Client: The surface my nanobody covers is mostly β-strand, on the gamma-butyrobetaine hydroxylase-like N-terminal domain-containing protein from Hyphomicrobiales.

The target sequence is: MGLQPQSTVDGPLFDANDAPEEIVVARGGRDFRMSWTDGSKAETGAEQLRLRCRCAWCTRARADGEFPNAFEDVAIVAIEPFGAHAAHIRFSDGHDRGIFPWTYLRGIATGAAEAAVRPRG

The starting nanobody is: QVQLQESGGGLVQAGGSLRLSCAASGNVNSGWSFGWYRQAPGKEREFVAGILKSLTIYADSVKGRFTISRDNAKNTVYLQMNSLKPEDTAVYYCAALAPYEYDPYWGQGTQVTVSS

Numbering runs sequentially along each chain, with no antibody scheme. How do they meet?

Consultant: The binder's CDR2 pairs backbone to backbone with the target strand from E21 to V25. Its framework and CDR3 cover a second target stretch, I79 to G83, and binder Y102 reaches target H88, R97 and I99. All structures and binding effects here are computed, and none is measured.

Client: Call the best design so far the reference. If it acquires S33D/Y100F, which way does binding move?

Consultant: Sharply downward, the prediction says. In the reference, binder S33 rests against target P81, and binder Y100 against target F82 and G83. The mutant has no reliable placement, so contacts cannot explain the loss, though a charge beside a nonpolar proline may be costly.

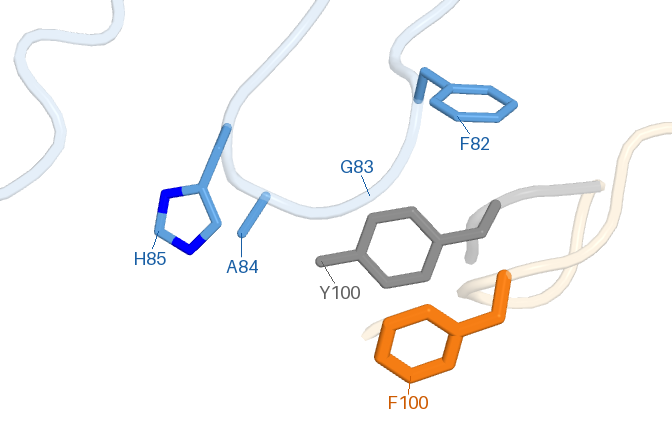
Y100F, with the mutant overlaid on the reference pose, showing the old side chain in gray, the new in orange, and target F82, G83, A84 and H85 in blue. Here and below, any dashes link polar atoms that lie close in one sampled model; the text follows the consensus of the predictions, so the two can differ.

Client: Is L52Q/Y102K worth synthesizing for tighter binding?

Consultant: Probably not; predicted binding is about the same. Binder Q52 keeps target P81 and adds a hydrogen bond to the G83 backbone. Binder K102 retains target F82 and H88 and bonds through its backbone to R90, but gives up R97 and I99. Binder I57 also loses target I79. Gains and losses may cancel, and the reference stays.

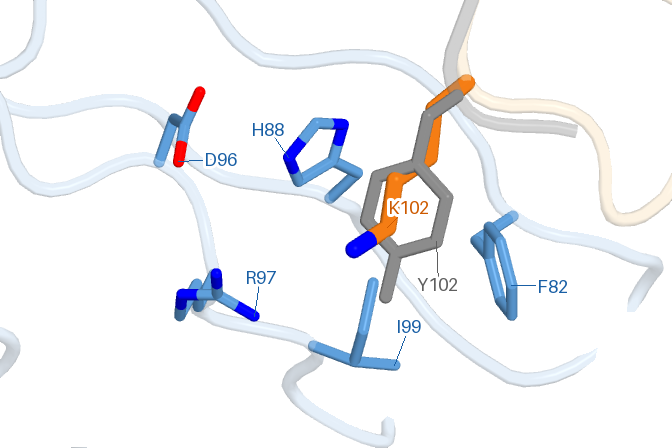
Y102K among target F82, H88, D96, R97 and I99.

Client: For L55R/Y102H, what is the direction of any change?

Consultant: Downward: modelled binding deteriorates greatly. Binder L55 normally nestles among target P20, E22, I23 and W102, a largely nonpolar patch that plausibly disfavors arginine. Histidine also offers less surface than the binder's Y102. Without a dependable pose, both explanations are conjecture.

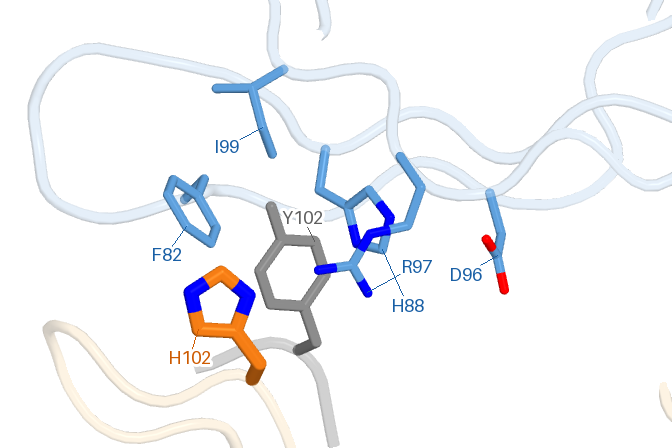
Y102H, overlaid on the reference pose, near target F82, H88, R97 and I99.

Client: Suppose the reference takes on I57L/P99Y. Where does binding go?

Consultant: Down, most likely, by the computation. Binder L57 meets the same target I23, I79 and P81 as isoleucine. Binder Y99 leans on target G83, which proline only grazes, and hydrogen-bonds to the A84 backbone. These contacts do not explain the decline.

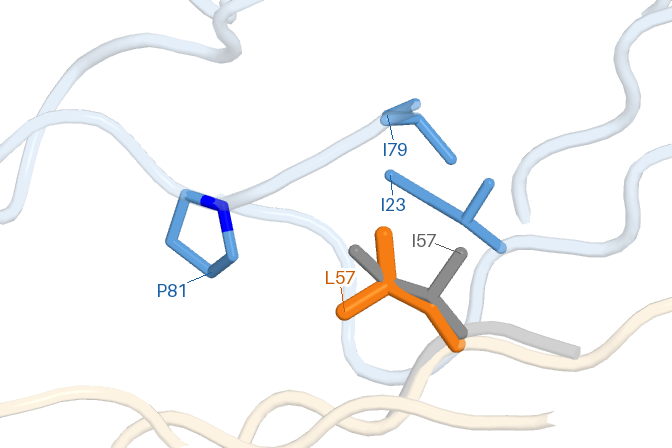
I57L beside target I23, I79 and P81.

Client: Would L52Y/L55F/Y102R be worth making?

Consultant: No, it is predicted to bind far worse, and its position on the target is uncertain. The leucines fit against target P81 and the W102 patch, where rings may be too bulky, while the arginine could land near positively charged target R97. No single mutation can be blamed.

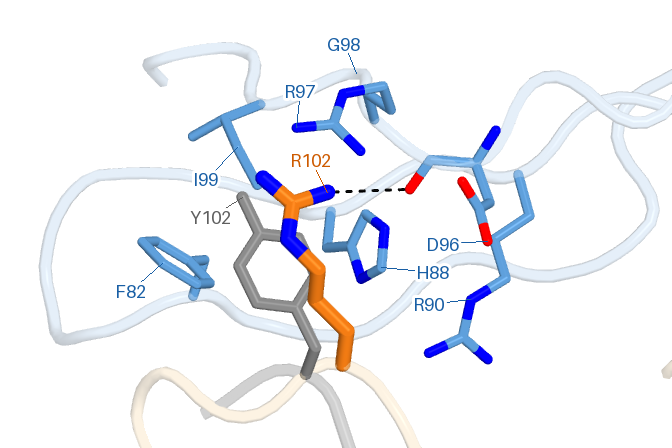
Y102R with target F82, H88, R90, R97 and I99.

Client: Which direction does T56Q/Y100N/Y102F take?

Consultant: Downward, with a large predicted loss. Binder Q56 preserves the backbone pairing with target E21 and I23. However, binder N100 only skims target F82 and G83, and binder F102 keeps target F82 and I99 but loses H88 and R97. Thinner CDR3 contact is a plausible cause.

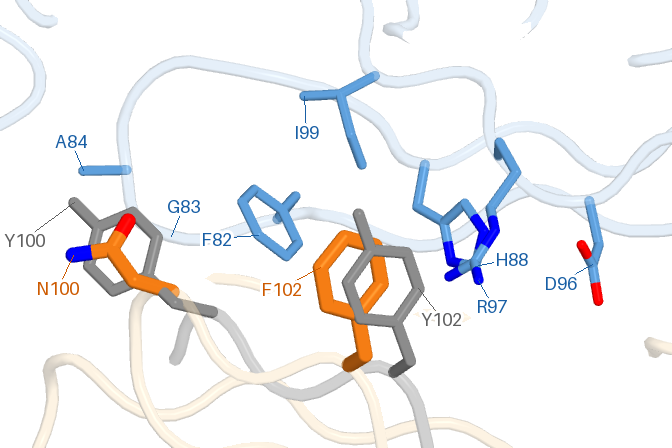
Y102F and Y100N near target F82, G83, H88, R97 and I99.

Client: If the reference acquires I57M/P104R, how does binding move?

Consultant: Upward, the prediction says. Binder P104 has no lasting contact, whereas arginine forms a salt bridge with target E80 and lies against R90, despite their like charges. Binder M57 keeps target I23, I79 and P81. The new charge pair may explain the gain, though neither mutation appears alone. Both enter the reference.

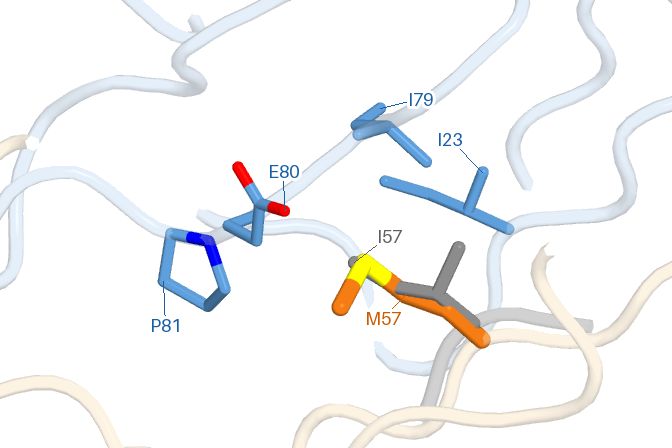
I57M beside target I23, I79, E80 and P81.

Client: Does P99G/Y100D merit synthesis?

Consultant: No, expected binding is far weaker. Glycine, like proline, hardly reaches target G83, and aspartate loses the tyrosine's hold on F82 and G83. Binder Y102 also loses a backbone hydrogen bond to target R90, and binder R104 its close fit against target E80, suggesting a wider disturbance of the loop.

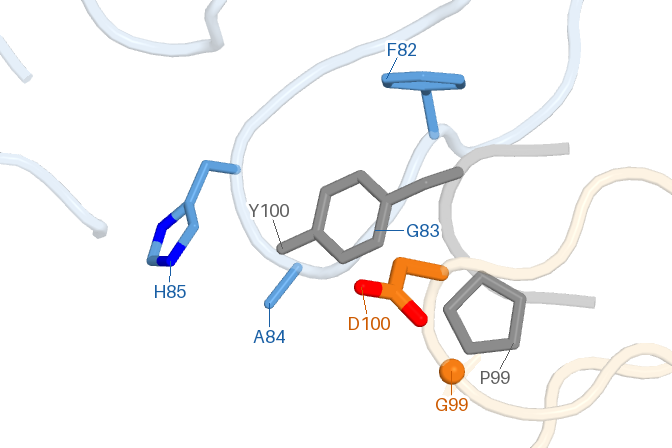
Y100D and P99G with target F82, G83, A84 and H85.

Client: What change, if any, comes with A59D/R104K?

Consultant: Predicted binding improves, and this becomes the reference. Binder D59, like alanine, only brushes target V25. Binder K104 keeps the salt bridge to target E80 and stays near R90 without pressing against it, while binder F47 loses target I79. The contacts offer no clear reason for the gain.

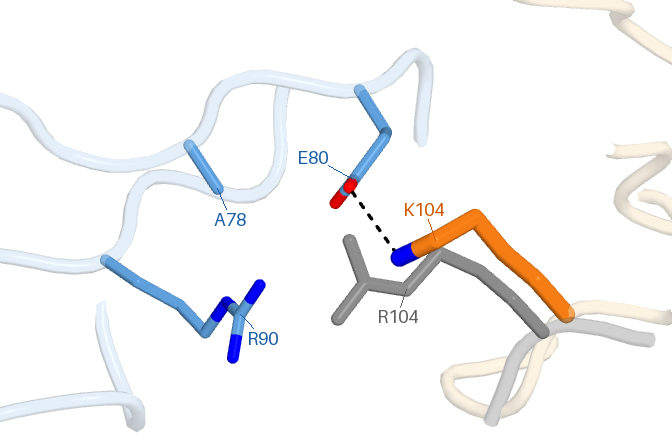
R104K near target A78, E80 and R90.

Client: Imagine adding L55W/Y100W. Which way does binding go?

Consultant: Steeply down in the prediction, with no trustworthy pose. Tryptophan may crowd the leucine's site by target I23 and W102, or the tyrosine's by target F82, but the effects cannot be separated.

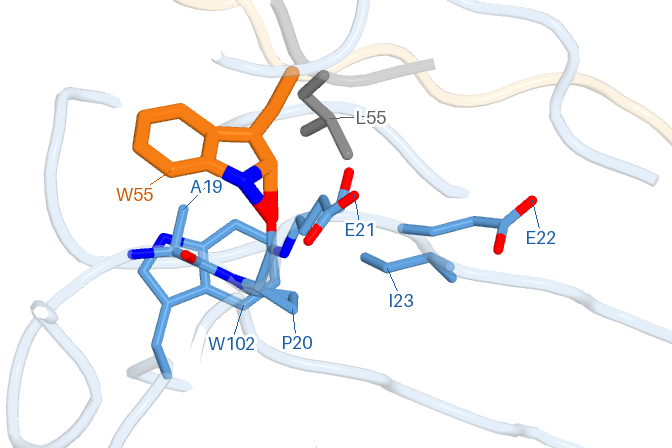
L55W with target P20, E22, I23 and W102.

Client: Is L52G/Y100D a candidate for tighter binding?

Consultant: No, computed binding is much poorer. Glycine nearly abandons target P81, aspartate loses F82 and G83, and binder D60 loses its hydrogen bond to the target R27 backbone. Uncovering so much of this stretch probably contributes.

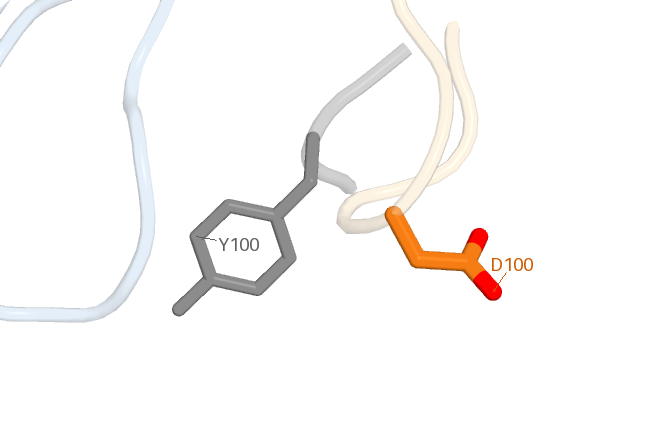
Y100D, with the reference binder overlaid on the mutant's pose.

Client: And the direction for L55I/Y58L?

Consultant: Downward: predicted binding deteriorates badly. Binder I55 retains target W102 but loses P20, E22 and I23, suggesting that shape matters here as well as hydrophobicity. Binder L58 keeps the strand pairing but loses the tyrosine's contact with target E22. Either mutation could be responsible.

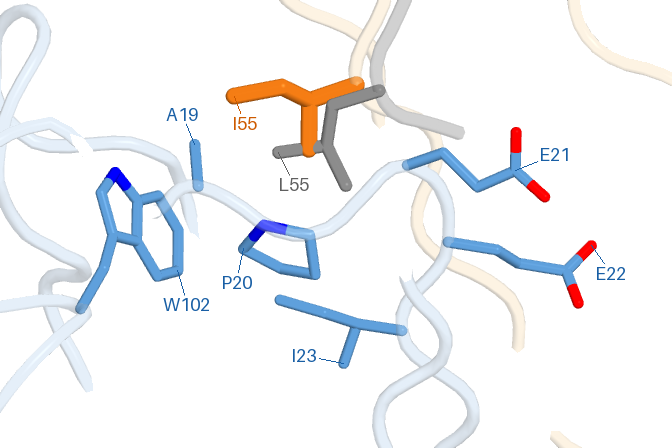
L55I with target P20, E22, I23 and W102.

Client: Were the reference to carry P99F/Y100F, where would binding move?

Consultant: Far downward, as modelled. Binder F99 gains contact with target G83 and A84, and binder F100 covers target F82 and G83 as tyrosine does, so the contacts leave this unexplained. Proline's rigidity or tyrosine's hydroxyl may matter.

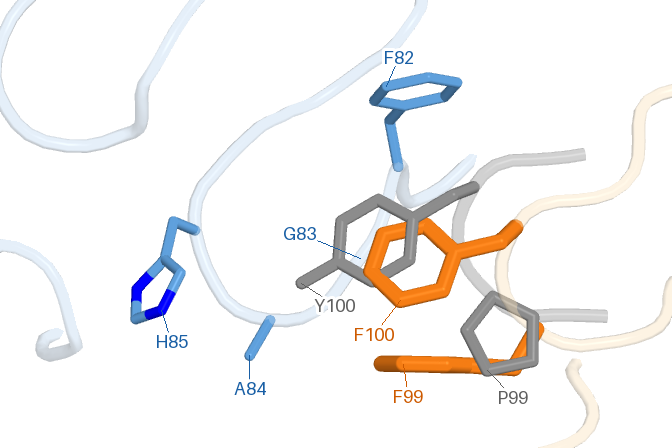
Y100F and P99F beside target F82, G83, A84 and H85.

Client: Should I synthesize S54K/P99G?

Consultant: No, it is expected to bind much worse. Lysine, like serine, scarcely meets target E21 and forms no salt bridge. Glycine gains a backbone hydrogen bond with target G83. That does not account for a loss, although glycine may make the loop costlier to order.

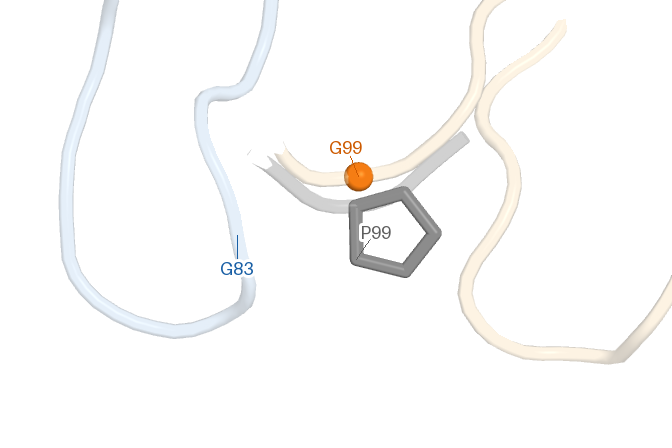
P99G beside target G83.

Client: How does binding shift with D59E/Y100R?

Consultant: Strongly downward, by prediction. Binder E59 remains peripheral, grazing target V25 and G28. Binder R100 keeps target F82 but loses G83, and binder D60 loses its bond to target R27. Those losses may contribute.

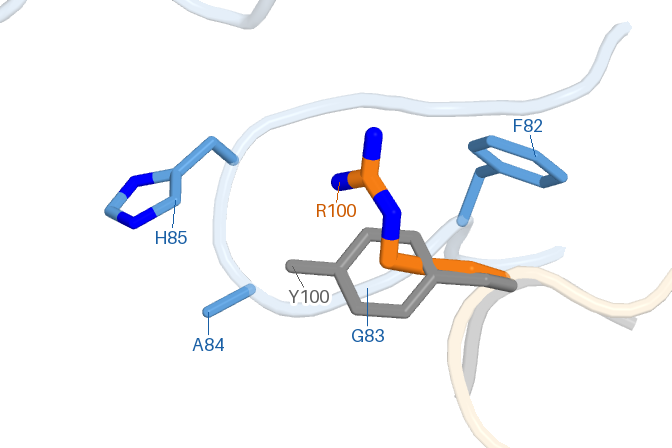
Y100R near target F82, G83, A84 and H85.

Client: What if the reference acquires S33G/Y58R/K104G?

Consultant: Modelled binding falls a long way. Binder R58 forms a salt bridge with target E22, but binder K63 loses its own, so one pairing merely replaces another. The glycines surrender most contact with target P81 and the salt bridge to E80, which probably adds to the cost.

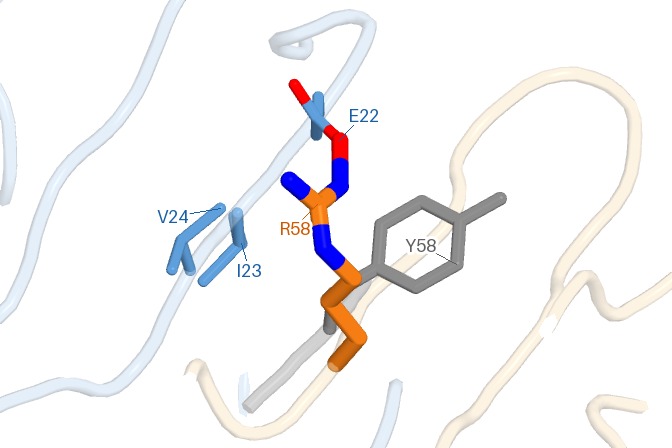
Y58R alongside target E22, I23 and V24.

Client: Is Y58R/P99T/Y100F worth producing?

Consultant: No, predicted binding is far worse. Again binder R58 takes target E22 away from binder K63. Threonine stays marginal at target G83, and phenylalanine keeps F82 and G83. The exchange of charged partners or the missing proline could be at fault, but nothing is isolated.

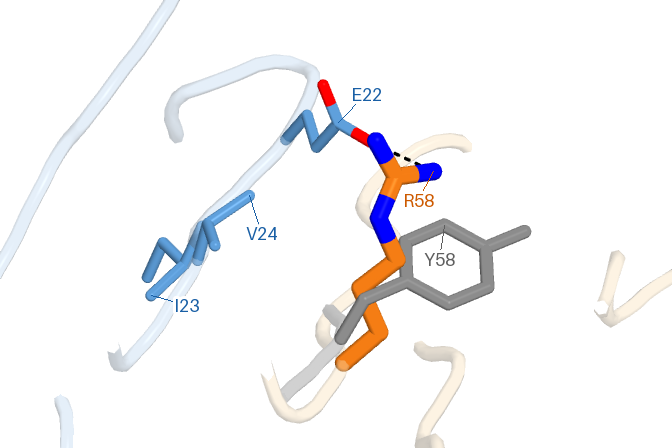
Y58R in this mutant, with target E22, I23 and V24.

Client: For L97K/Y100D/K104R, which direction is the change?

Consultant: Upward: computed binding improves, and all three mutations join the reference. Where leucine simply touches target E80, binder K97 adds a salt bridge to it and a hydrogen bond to target H88. Binder R104 also pairs with target E80, and these attractions seem to outweigh repulsion from nearby R90. Binder D100 now contacts target F82, unlike in the earlier Y100D mutants, though it may be merely tolerated.

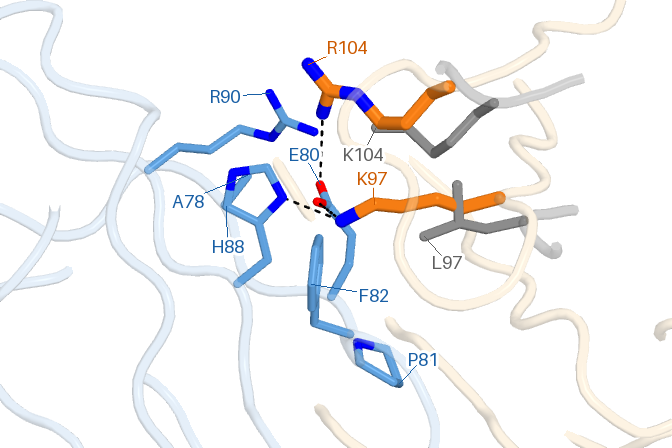
L97K and K104R around target E80, F82, H88 and R90.

Client: With S33T/L52G/Y102H added, which way does binding move?

Consultant: Far downward, the prediction says. Threonine adds contact with target E80, but glycine almost leaves P81, and histidine loses F82 and R97. Binder K97 also loses its salt bridge to target E80 and its hydrogen bond to H88, so the damage appears to spread beyond the mutated positions.

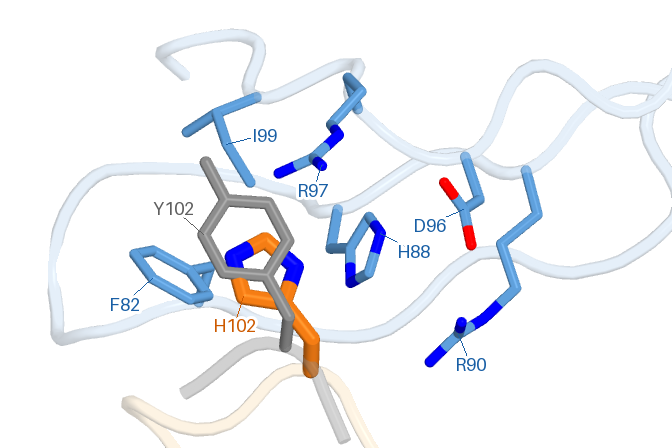
Y102H among target F82, H88, R90, R97 and I99.

Client: Which design is best overall?

Consultant: The one carrying I57M/A59D/L97K/Y100D/P104R relative to the start. It is predicted to bind far better than the starting nanobody, with a confidently modelled interface.

Its sequence is: QVQLQESGGGLVQAGGSLRLSCAASGNVNSGWSFGWYRQAPGKEREFVAGILKSLTMYDDSVKGRFTISRDNAKNTVYLQMNSLKPEDTAVYYCAAKAPDEYDRYWGQGTQVTVSS

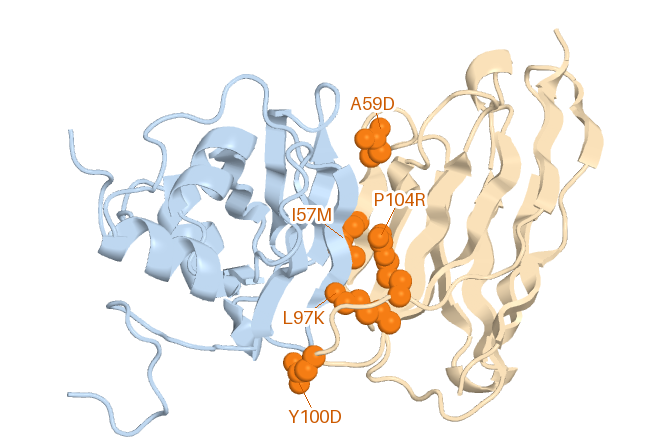
The whole final complex, with the target pale blue, the binder pale orange and side chains that differ from the start as orange spheres.

Client: So what does this target want from a binder?

Consultant: The predictions favor positive side chains around target E80: lysine at binder 97 and arginine or lysine at 104, alongside the hydrogen bond from binder Y37. They also favor CDR2 pairing with the target strand from E21 to V25, supported by well-fitted side chains. That means binder L55 against target W102, binder L52 and M57 over target P81, and binder Y58 and K63 at target E22. Tyrosine at binder 102 gives the broadest contact around target F82 and H88, although lysine holds level when paired with L52Q. Binder 100 need not be aromatic, since aspartate is accommodated alongside K97 and R104.

The predictions disfavor mutants that replace binder S33, L55, Y58 or P99, or cut L52 to glycine. Every mutation comes with others, so these position-by-position preferences are inferences. Extra contacts alone are a poor guide, as several mutants gain them and still lose predicted binding.